# Designing a minibinder against thymidine kinase

The target is thymidine kinase: MASLYFTYSAMNAGKSTSLLQVAHNYEERQQHVLLMTPALDDRAGKGRIASRLGIGRDAVSFTHRTDLAAVVRARYMQQAIDCVLIDEAQFLSEEQVWQLSSLADTDNIPVMCYGIRTDAFGNAFPGSAVLLAIADKLVEMKTICHCGRKATMSLRVDEQGNAIRMGQQIAIGGNDRYVSCCRKHWKEAMGLR

The starting binder is a helical miniprotein of 63 residues: MSEDEEIIEQIEEAMENDLDADELEWLIDFARTMIMAADDPEDLRELFRILRELQEQLRRKRQ

Predicted starting complex, target first:
């Protein structure tokens, strides 16, 4: 029985590396993967938009309107698909997550979703929330806060190490970076309780 | 032109249209995701500006 997976991380780079490693492992065994990524407009059918969002290879694009199960099934008629990989899974709608589950349940095709859970301001993405609720397997890509606790949040910092917060006009230096931290230290940096 | 700049341009072009709530939410998700990964300070400033404008437009659609 194929499974629906959600691999999530506070850090974008580790997520993309894990997805690409899975794709590589399938292809070494001469198995075919279908990689899907969100795009602003899927009417052109272009699959190259996602390299900024963590993928350096060709992918089939989707939008909020895309019937993902239908797209996968149509492509399966041309070539068997051994696994579906979804990058930036936080973009999925609730309906689309259920569509992907039907590929695992009815078509016996493993579906591996990769994404983040919250934005820079701590607000959850709906697609991630549904995946956390219904995926068969959840894989957390763990990192460590400076305090030694598990890091679960991402924080954008300027060159001086000051948190970049919504609603503030902050002079953003040329060497901005993000760090993973636990929720407690994330709240402290954001000026929250 | 970097890919982030190209995506920002595409979002700004889409914002010239009268977008429904679903379209606004889609663009908001792009801005929210790109803020997590943007390297260029100018791109980051533009993404914050875009996000605020999109959120304001969505708020008006829901009234």
């Amino acid at each position: 029985m194929a499974s629906l997976y959600f691999t999530y991380s506070a850090m974008n780079a580790g997520k993309s590396t894990s997805l690409l490693q899975v794709a590589h492992n399938y292809e070494e065994r001469q198995q075919h993967v279908l990689l899907m990524t969100p795009a602003l407009d899927d009417r052109a059918g272009k699959g190259r938009i996602a390299s900024r969002l963590g993928i350096g290879r060709d992918a089939v694009s989707f939008t909020h309107r895309t019937d993902l199960a239908a797209v996968v099934r149509a492509r399966y008629m041309q070539q068997a698909i051994d696994c579906v990989l979804i990058d930036e899974a936080q973009f999925l709608s609730e309906e689309q997550v259920w569509q992907l589950s039907s590929l695992a349940d009815t078509d016996n095709i493993p579906v591996m979703c990769y994404g983040i859970r919250t934005d820079a301001f701590g607000n959850a993405f709906p697609g991630s929330a549904v995946l956390l609720a219904i995926a068969d397997k959840l894989v957390e890509m763990k990192t460590i806060c400076h305090c030694g606790r598990k890091a679960t949040m991402s924080l954008r910092v300027d060159e001086q190490g000051n948190a970049i917060r919504m609603g503030q006009q902050i002079a953003i230096g040329g060497n901005d970076r993000y760090v993973s931290c636990c929720r407690k230290h994330w709240k402290e940096a954001m000026g929250l309780r | 032109m970097s890919e982030d700049e190209e995506i920002i341009e595409q979002i700004e072009e889409a914002m010239e249209n009268d977008l429904d709530a679903d379209e606004l939410e889609w663009l908001i998700d792009f801005a929210r995701t790109m803020i997590m990964a943007a390297d260029d300070p100018e791109d980051l400033r533009e993404l914050f500006r875009i996000l605020r404008e999109l959120q304001e437009q969505l708020r008006r659609k829901r009234q």

The site consists largely of target loops. It offers nonpolar side chains such as Leu40, Phe91, Phe121 and Phe125, with the charged Arg65, Asp119 and Arg156 among them. All structures and effects here come from computation, and none from experiment. Each variant makes swaps in the running best and is compared with it.

## Variant 1

With serine in place of Asp22 and leucine in place of Glu23, the binder is predicted to bind far more weakly. Both swaps remove negative charge from helix 2, and leucine cannot replace Glu23's salt bridge to target Arg65. That loss may matter, though the model finds no reliable pose to inspect.

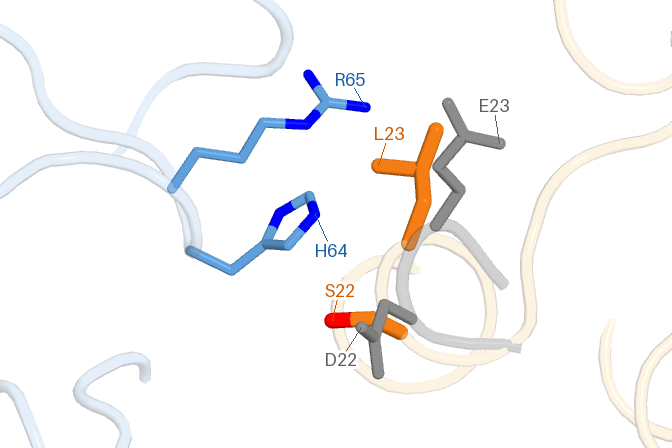
Leu23 and Ser22, overlaid on the earlier pose near His64 and Arg65, with old side chains gray, new ones orange and target residues blue. Here and below, any dashes link polar atoms that lie close in one sampled model; the text counts only contacts that most of the models share.

## Variant 2

Tryptophan in place of Phe30 and glycine in place of Met36 give weaker predicted binding. The larger ring keeps the same target partners, Pro38, Ala39, Leu40 and Phe91, while glycine gives up methionine's packing on Ile116, Asp119 and Ala120. The pose shifts, and binder Trp26 loses its hydrogen bond to the target backbone.

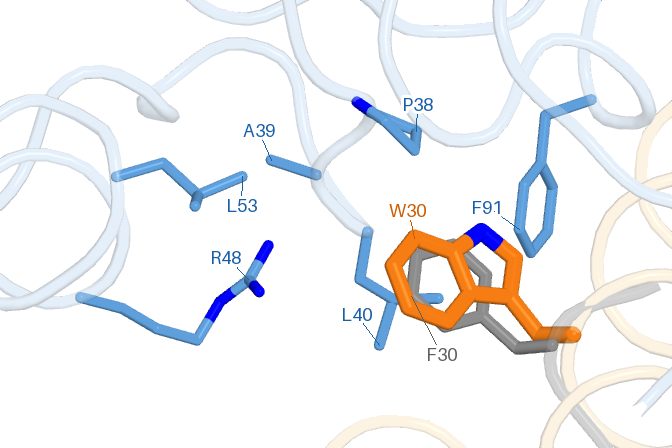
Tryptophan in place of Phe30, near target Pro38, Leu40 and Phe91.

## Variant 3

This variant has threonine in place of Asp29 and tyrosine in place of Phe48, and is predicted to bind more tightly. Position 29 still lies against target Phe91 and Phe125, which plausibly prefer a neutral neighbour to a carboxylate. In helix 3, Tyr48 stays on target Phe121 and trades Ile164 for Met166 and Ile170. Both swaps carry forward.

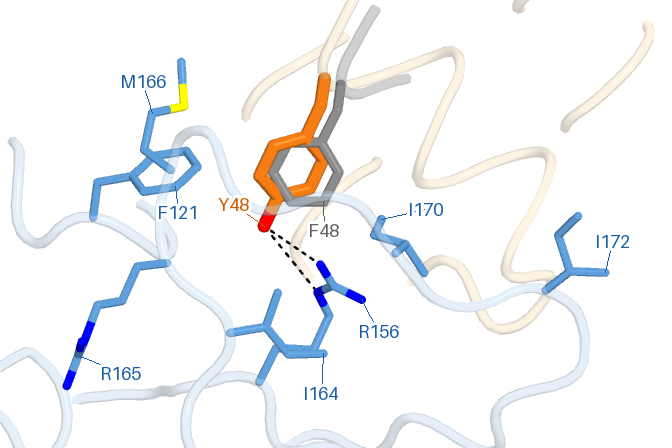
Tyrosine in place of Phe48, near target Phe121, Ile164, Met166 and Ile170.

## Variant 4

Tyrosine in place of Trp26, with tryptophan in place of Phe30, tightens predicted binding. Tyr26 keeps the hydrogen bond to the target backbone at Ala39 and adds one at Phe62. It leaves target Pro38, which Trp30 now covers. The rings may fit best as a pair, since Trp30 also appeared in the weaker variant 2. Both join the running best.

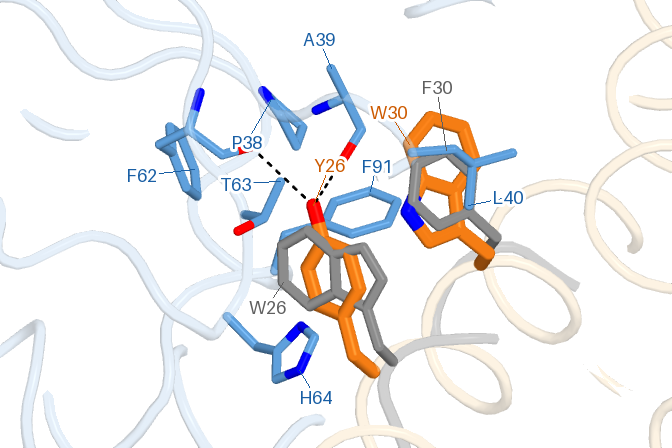
Tyr26 and Trp30 beside target Pro38, Ala39, Phe62 and Phe91.

## Variant 5

Aspartate in place of Glu23, lysine in place of Pro41 and asparagine in place of Leu44 are predicted to weaken binding greatly. Asp23 keeps the salt bridge to target Arg65 but not to Arg43. Polar Asn44 abandons leucine's packing on target Arg156 and Ile170, Lys41 makes little contact, and binder Ala38 loses its backbone hydrogen bond to Arg156.

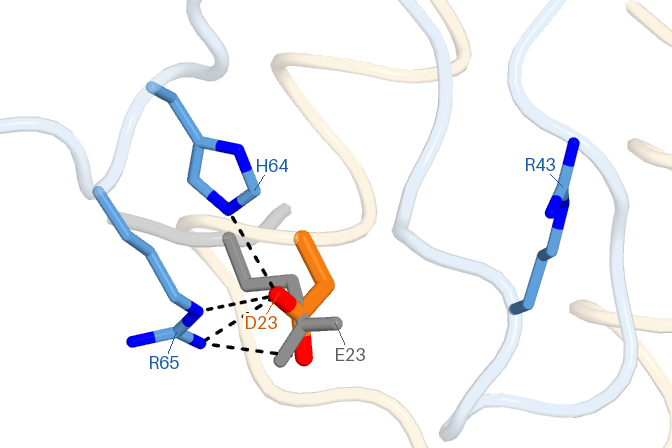
Aspartate in place of Glu23, near target Arg43, His64 and Arg65.

## Variant 6

With asparagine in place of Trp30 and lysine in place of Arg32, predicted binding is much weaker. Small, polar Asn30 holds only target Phe91, leaving Pro38, Ala39 and Leu40. Lysine preserves the salt bridge to target Asp119 but loses the hydrogen bonds that arginine's branched tip made to the backbone of Asn123 and Ala124. Either loss could be costly.

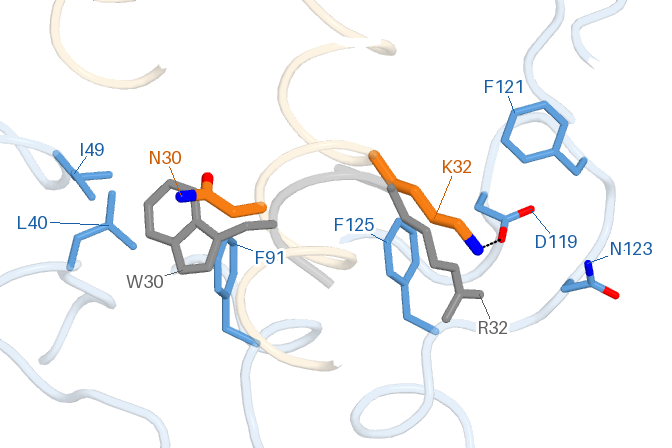
Asn30 and Lys32 near target Leu40, Phe91, Asp119 and Asn123.

## Variant 7

Here histidine stands in place of Tyr26 and tyrosine in place of Leu51, and the binder is expected to bind far more weakly. The shorter His26 finds hydrogen bonds to target Asp41 and His64, but loses those to Ala39 and Phe62, along with packing on Phe91. Tyr51's new contact with target Phe121 and Met166 apparently cannot compensate.

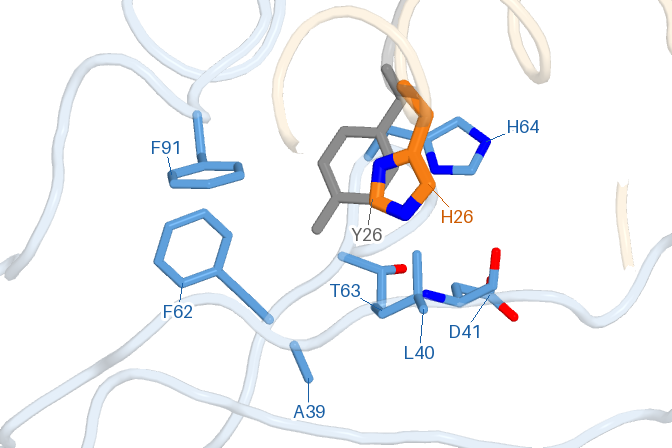
Histidine in place of Tyr26, near target Ala39, Asp41, Phe62 and His64.

## Variant 8

Aspartate in place of Glu23, glycine in place of Met36 and arginine in place of Ala37 yield tighter predicted binding. Arg37 reaches target Glu88 to form a salt bridge, and Gly36, though it surrenders packing, may leave room for it. Asp23 pairs with target Arg65 and hydrogen-bonds to His64, while binder Gln10 gains backbone hydrogen bonds to target Ile49 and Ser51.

All three swaps are kept. Asp23 and Gly36 each occurred in a weaker variant, which points toward Arg37 without isolating it.

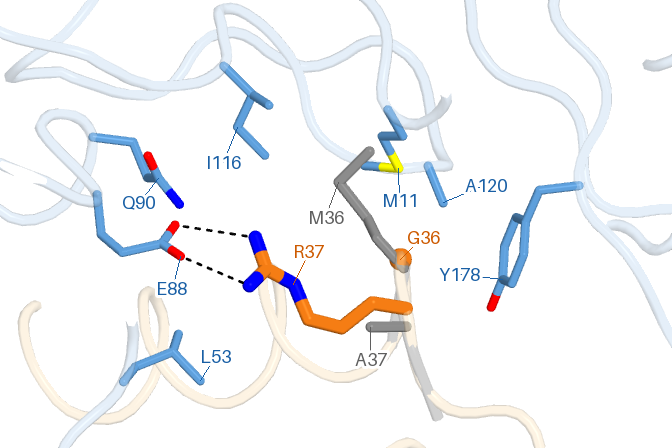
Gly36 and Arg37 near target Glu88, Ile116 and Tyr178.

## Variant 9

Asparagine in place of Ile7 and proline in place of Glu13 are predicted to bind far more weakly than the residues they replace, leaving no dependable pose. Ile7 only grazed the target, whereas Glu13 formed a salt bridge with its Arg48. Proline removes that charge and may also kink helix 1.

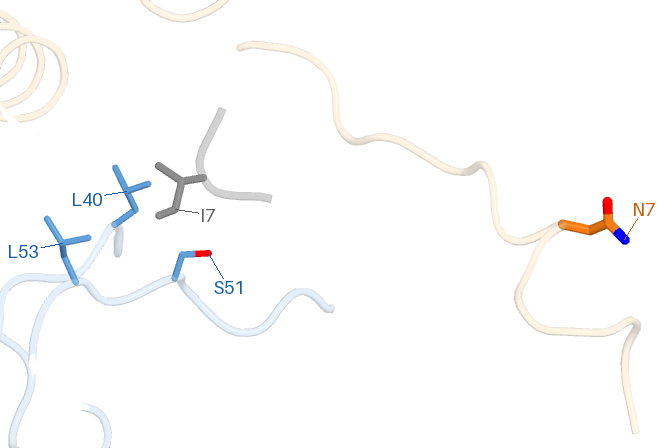
Asparagine in place of Ile7, overlaid on the earlier pose near target Leu40, Ser51 and Leu53.

## Variant 10

Predicted binding falls steeply with serine in place of Glu9, threonine in place of Ile11 and leucine in place of Arg37. The model cannot place this binder with confidence. Glu9 and Arg37 had formed salt bridges with target Arg48 and Glu88, and Ile11 had rested on Leu40, so each swap is a suspect.

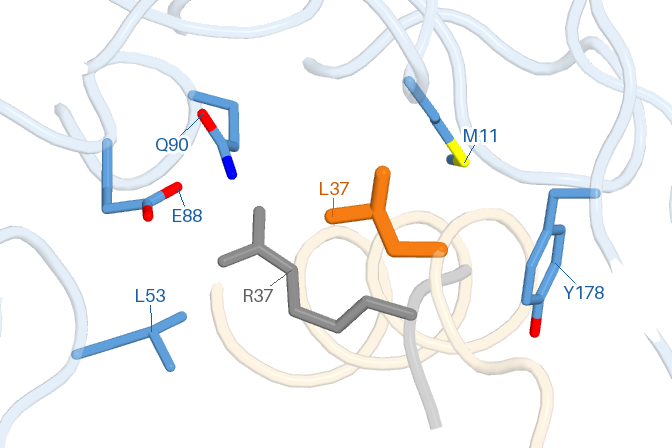
Leucine in place of Arg37, overlaid on the earlier pose near target Glu88 and Gln90.

## Variant 11

With glutamate in place of Asp20, glycine in place of Ala38 and alanine in place of Arg45, the binder is predicted to bind more weakly. Despite keeping the charge, Glu20 loses the salt bridge to target Arg65. Gly38 drops the backbone hydrogen bonds to target Arg156 and Tyr178, perhaps through added loop flexibility. Ala45 cannot replace arginine's hydrogen bond to the backbone of target Ile170.

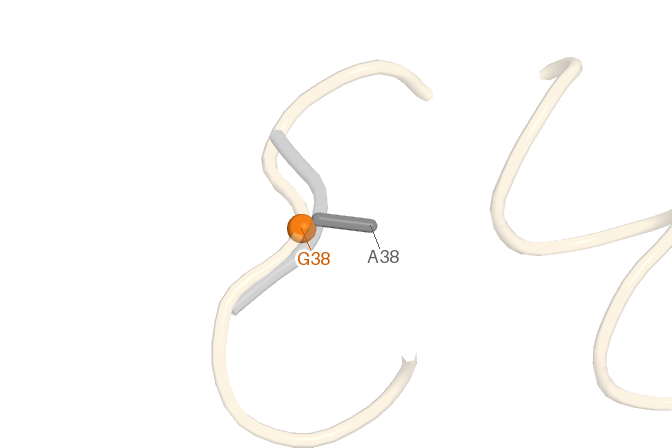
Glycine in place of Ala38, with no target residue close enough to draw.

## Variant 12

Arginine in place of Tyr26, methionine in place of Tyr48 and valine in place of Leu51 weaken predicted binding drastically, and no credible pose emerges. Flexible chains replace the rings that lay on target Phe91 and Phe121, and Arg26 may also be repelled by target Arg65. Leu51 had contributed little contact.

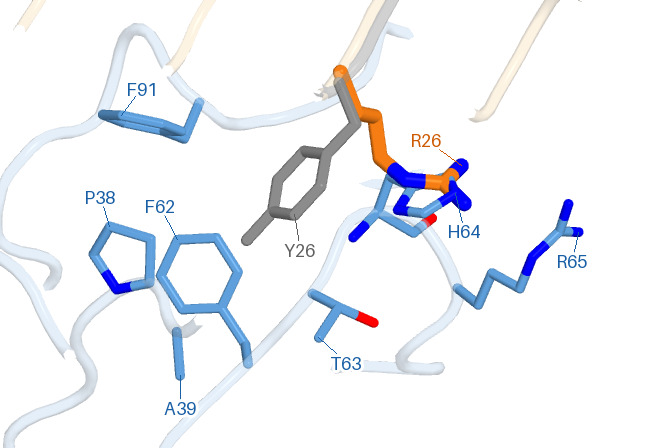
Arginine in place of Tyr26, overlaid on the earlier pose near target Phe62, Arg65 and Phe91.

## Variant 13

The pairing of glycine in place of Ala38 and histidine in place of Tyr48 is predicted to bind more weakly. Gly38 again loses both backbone hydrogen bonds, supporting the idea that alanine steadies this loop. His48, smaller and more polar than tyrosine, only brushes target Phe121.

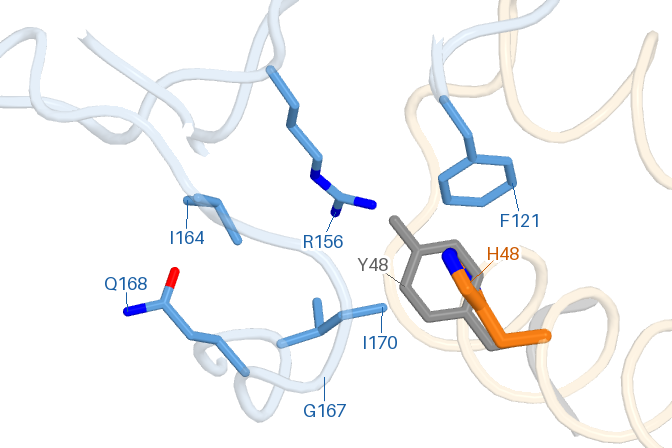
Histidine in place of Tyr48, near target Phe121 and Arg156.

## Variant 14

Tyrosine in place of both Ile7 and Asp23 gives weaker predicted binding. The rings settle against target Leu40 and His64 respectively, but position 23 loses its hydrogen bond to His64 and its salt bridge to Arg65. Binder Gln10 also sheds contacts. As in variant 1, an acid seems to suit position 23.

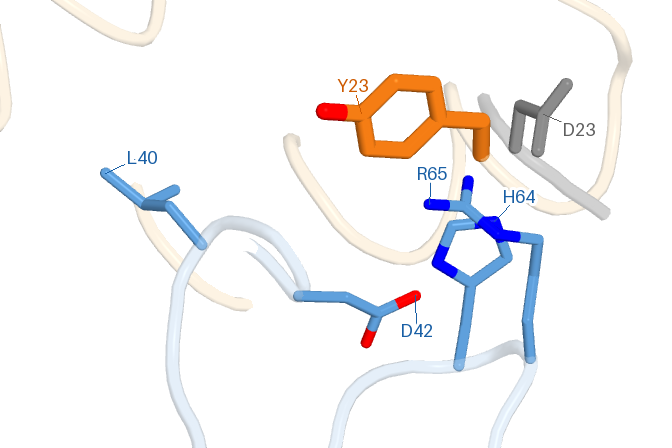
Tyrosine in place of Asp23, near target His64 and Arg65.

## Variant 15

With leucine in place of Arg32 and phenylalanine in place of Leu44, binding is expected to be weaker. Phe44 keeps leucine's target partners, Arg156 and Ile170. Leu32 packs among target Asp119, Phe121 and Phe125 but forms neither the salt bridge nor the backbone hydrogen bonds, which is the likelier cost.

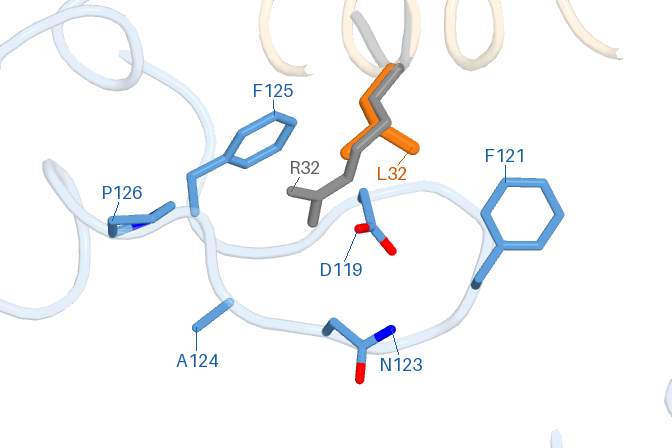
Leucine in place of Arg32, near target Asp119, Asn123, Ala124 and Phe125.

## What the target wants

The best design is variant 8, which also carries the swaps of variants 3 and 4. It has a confidently modelled interface and is predicted to bind far more tightly than the start.

Its sequence: MSEDEEIIEQIEEAMENDLDADDLEYLITWARTMIGRADDPEDLRELYRILRELQEQLRRKRQ

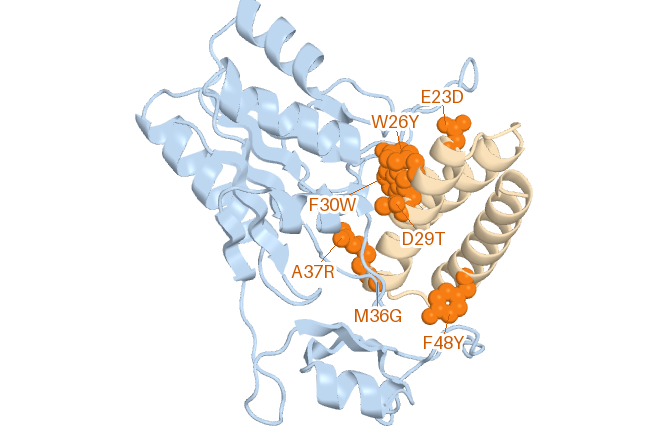
The final complex, with the target pale blue, the binder pale orange and side chains that differ from the start as orange spheres.

Because swaps came in groups, single-position preferences are inferences. The predictions favor a core on binder helix 2: Tyr26 to hydrogen-bond with the target backbone, Trp30 to cover target Pro38, Leu40 and Phe91, and neutral Thr29 against Phe91 and Phe125.

Around it, they favor matched charges. Binder Arg32 meets target Asp119 and the nearby backbone, and Arg37, beside a small Gly36, meets Glu88. Binder Asp20 and Asp23 face target Arg65, and the glutamates of helix 1 face Arg48. Farther along the binder, Ala38 supports backbone hydrogen bonds, while Leu44 and Tyr48 supply packing on target Ile170 and Phe121.

The predictions argue against removing those paired charges, replacing Arg32 even with lysine, putting histidine or arginine at 26, or placing small polar residues at 30 or 44. Glycine at 38 and proline within helix 1 also look best avoided.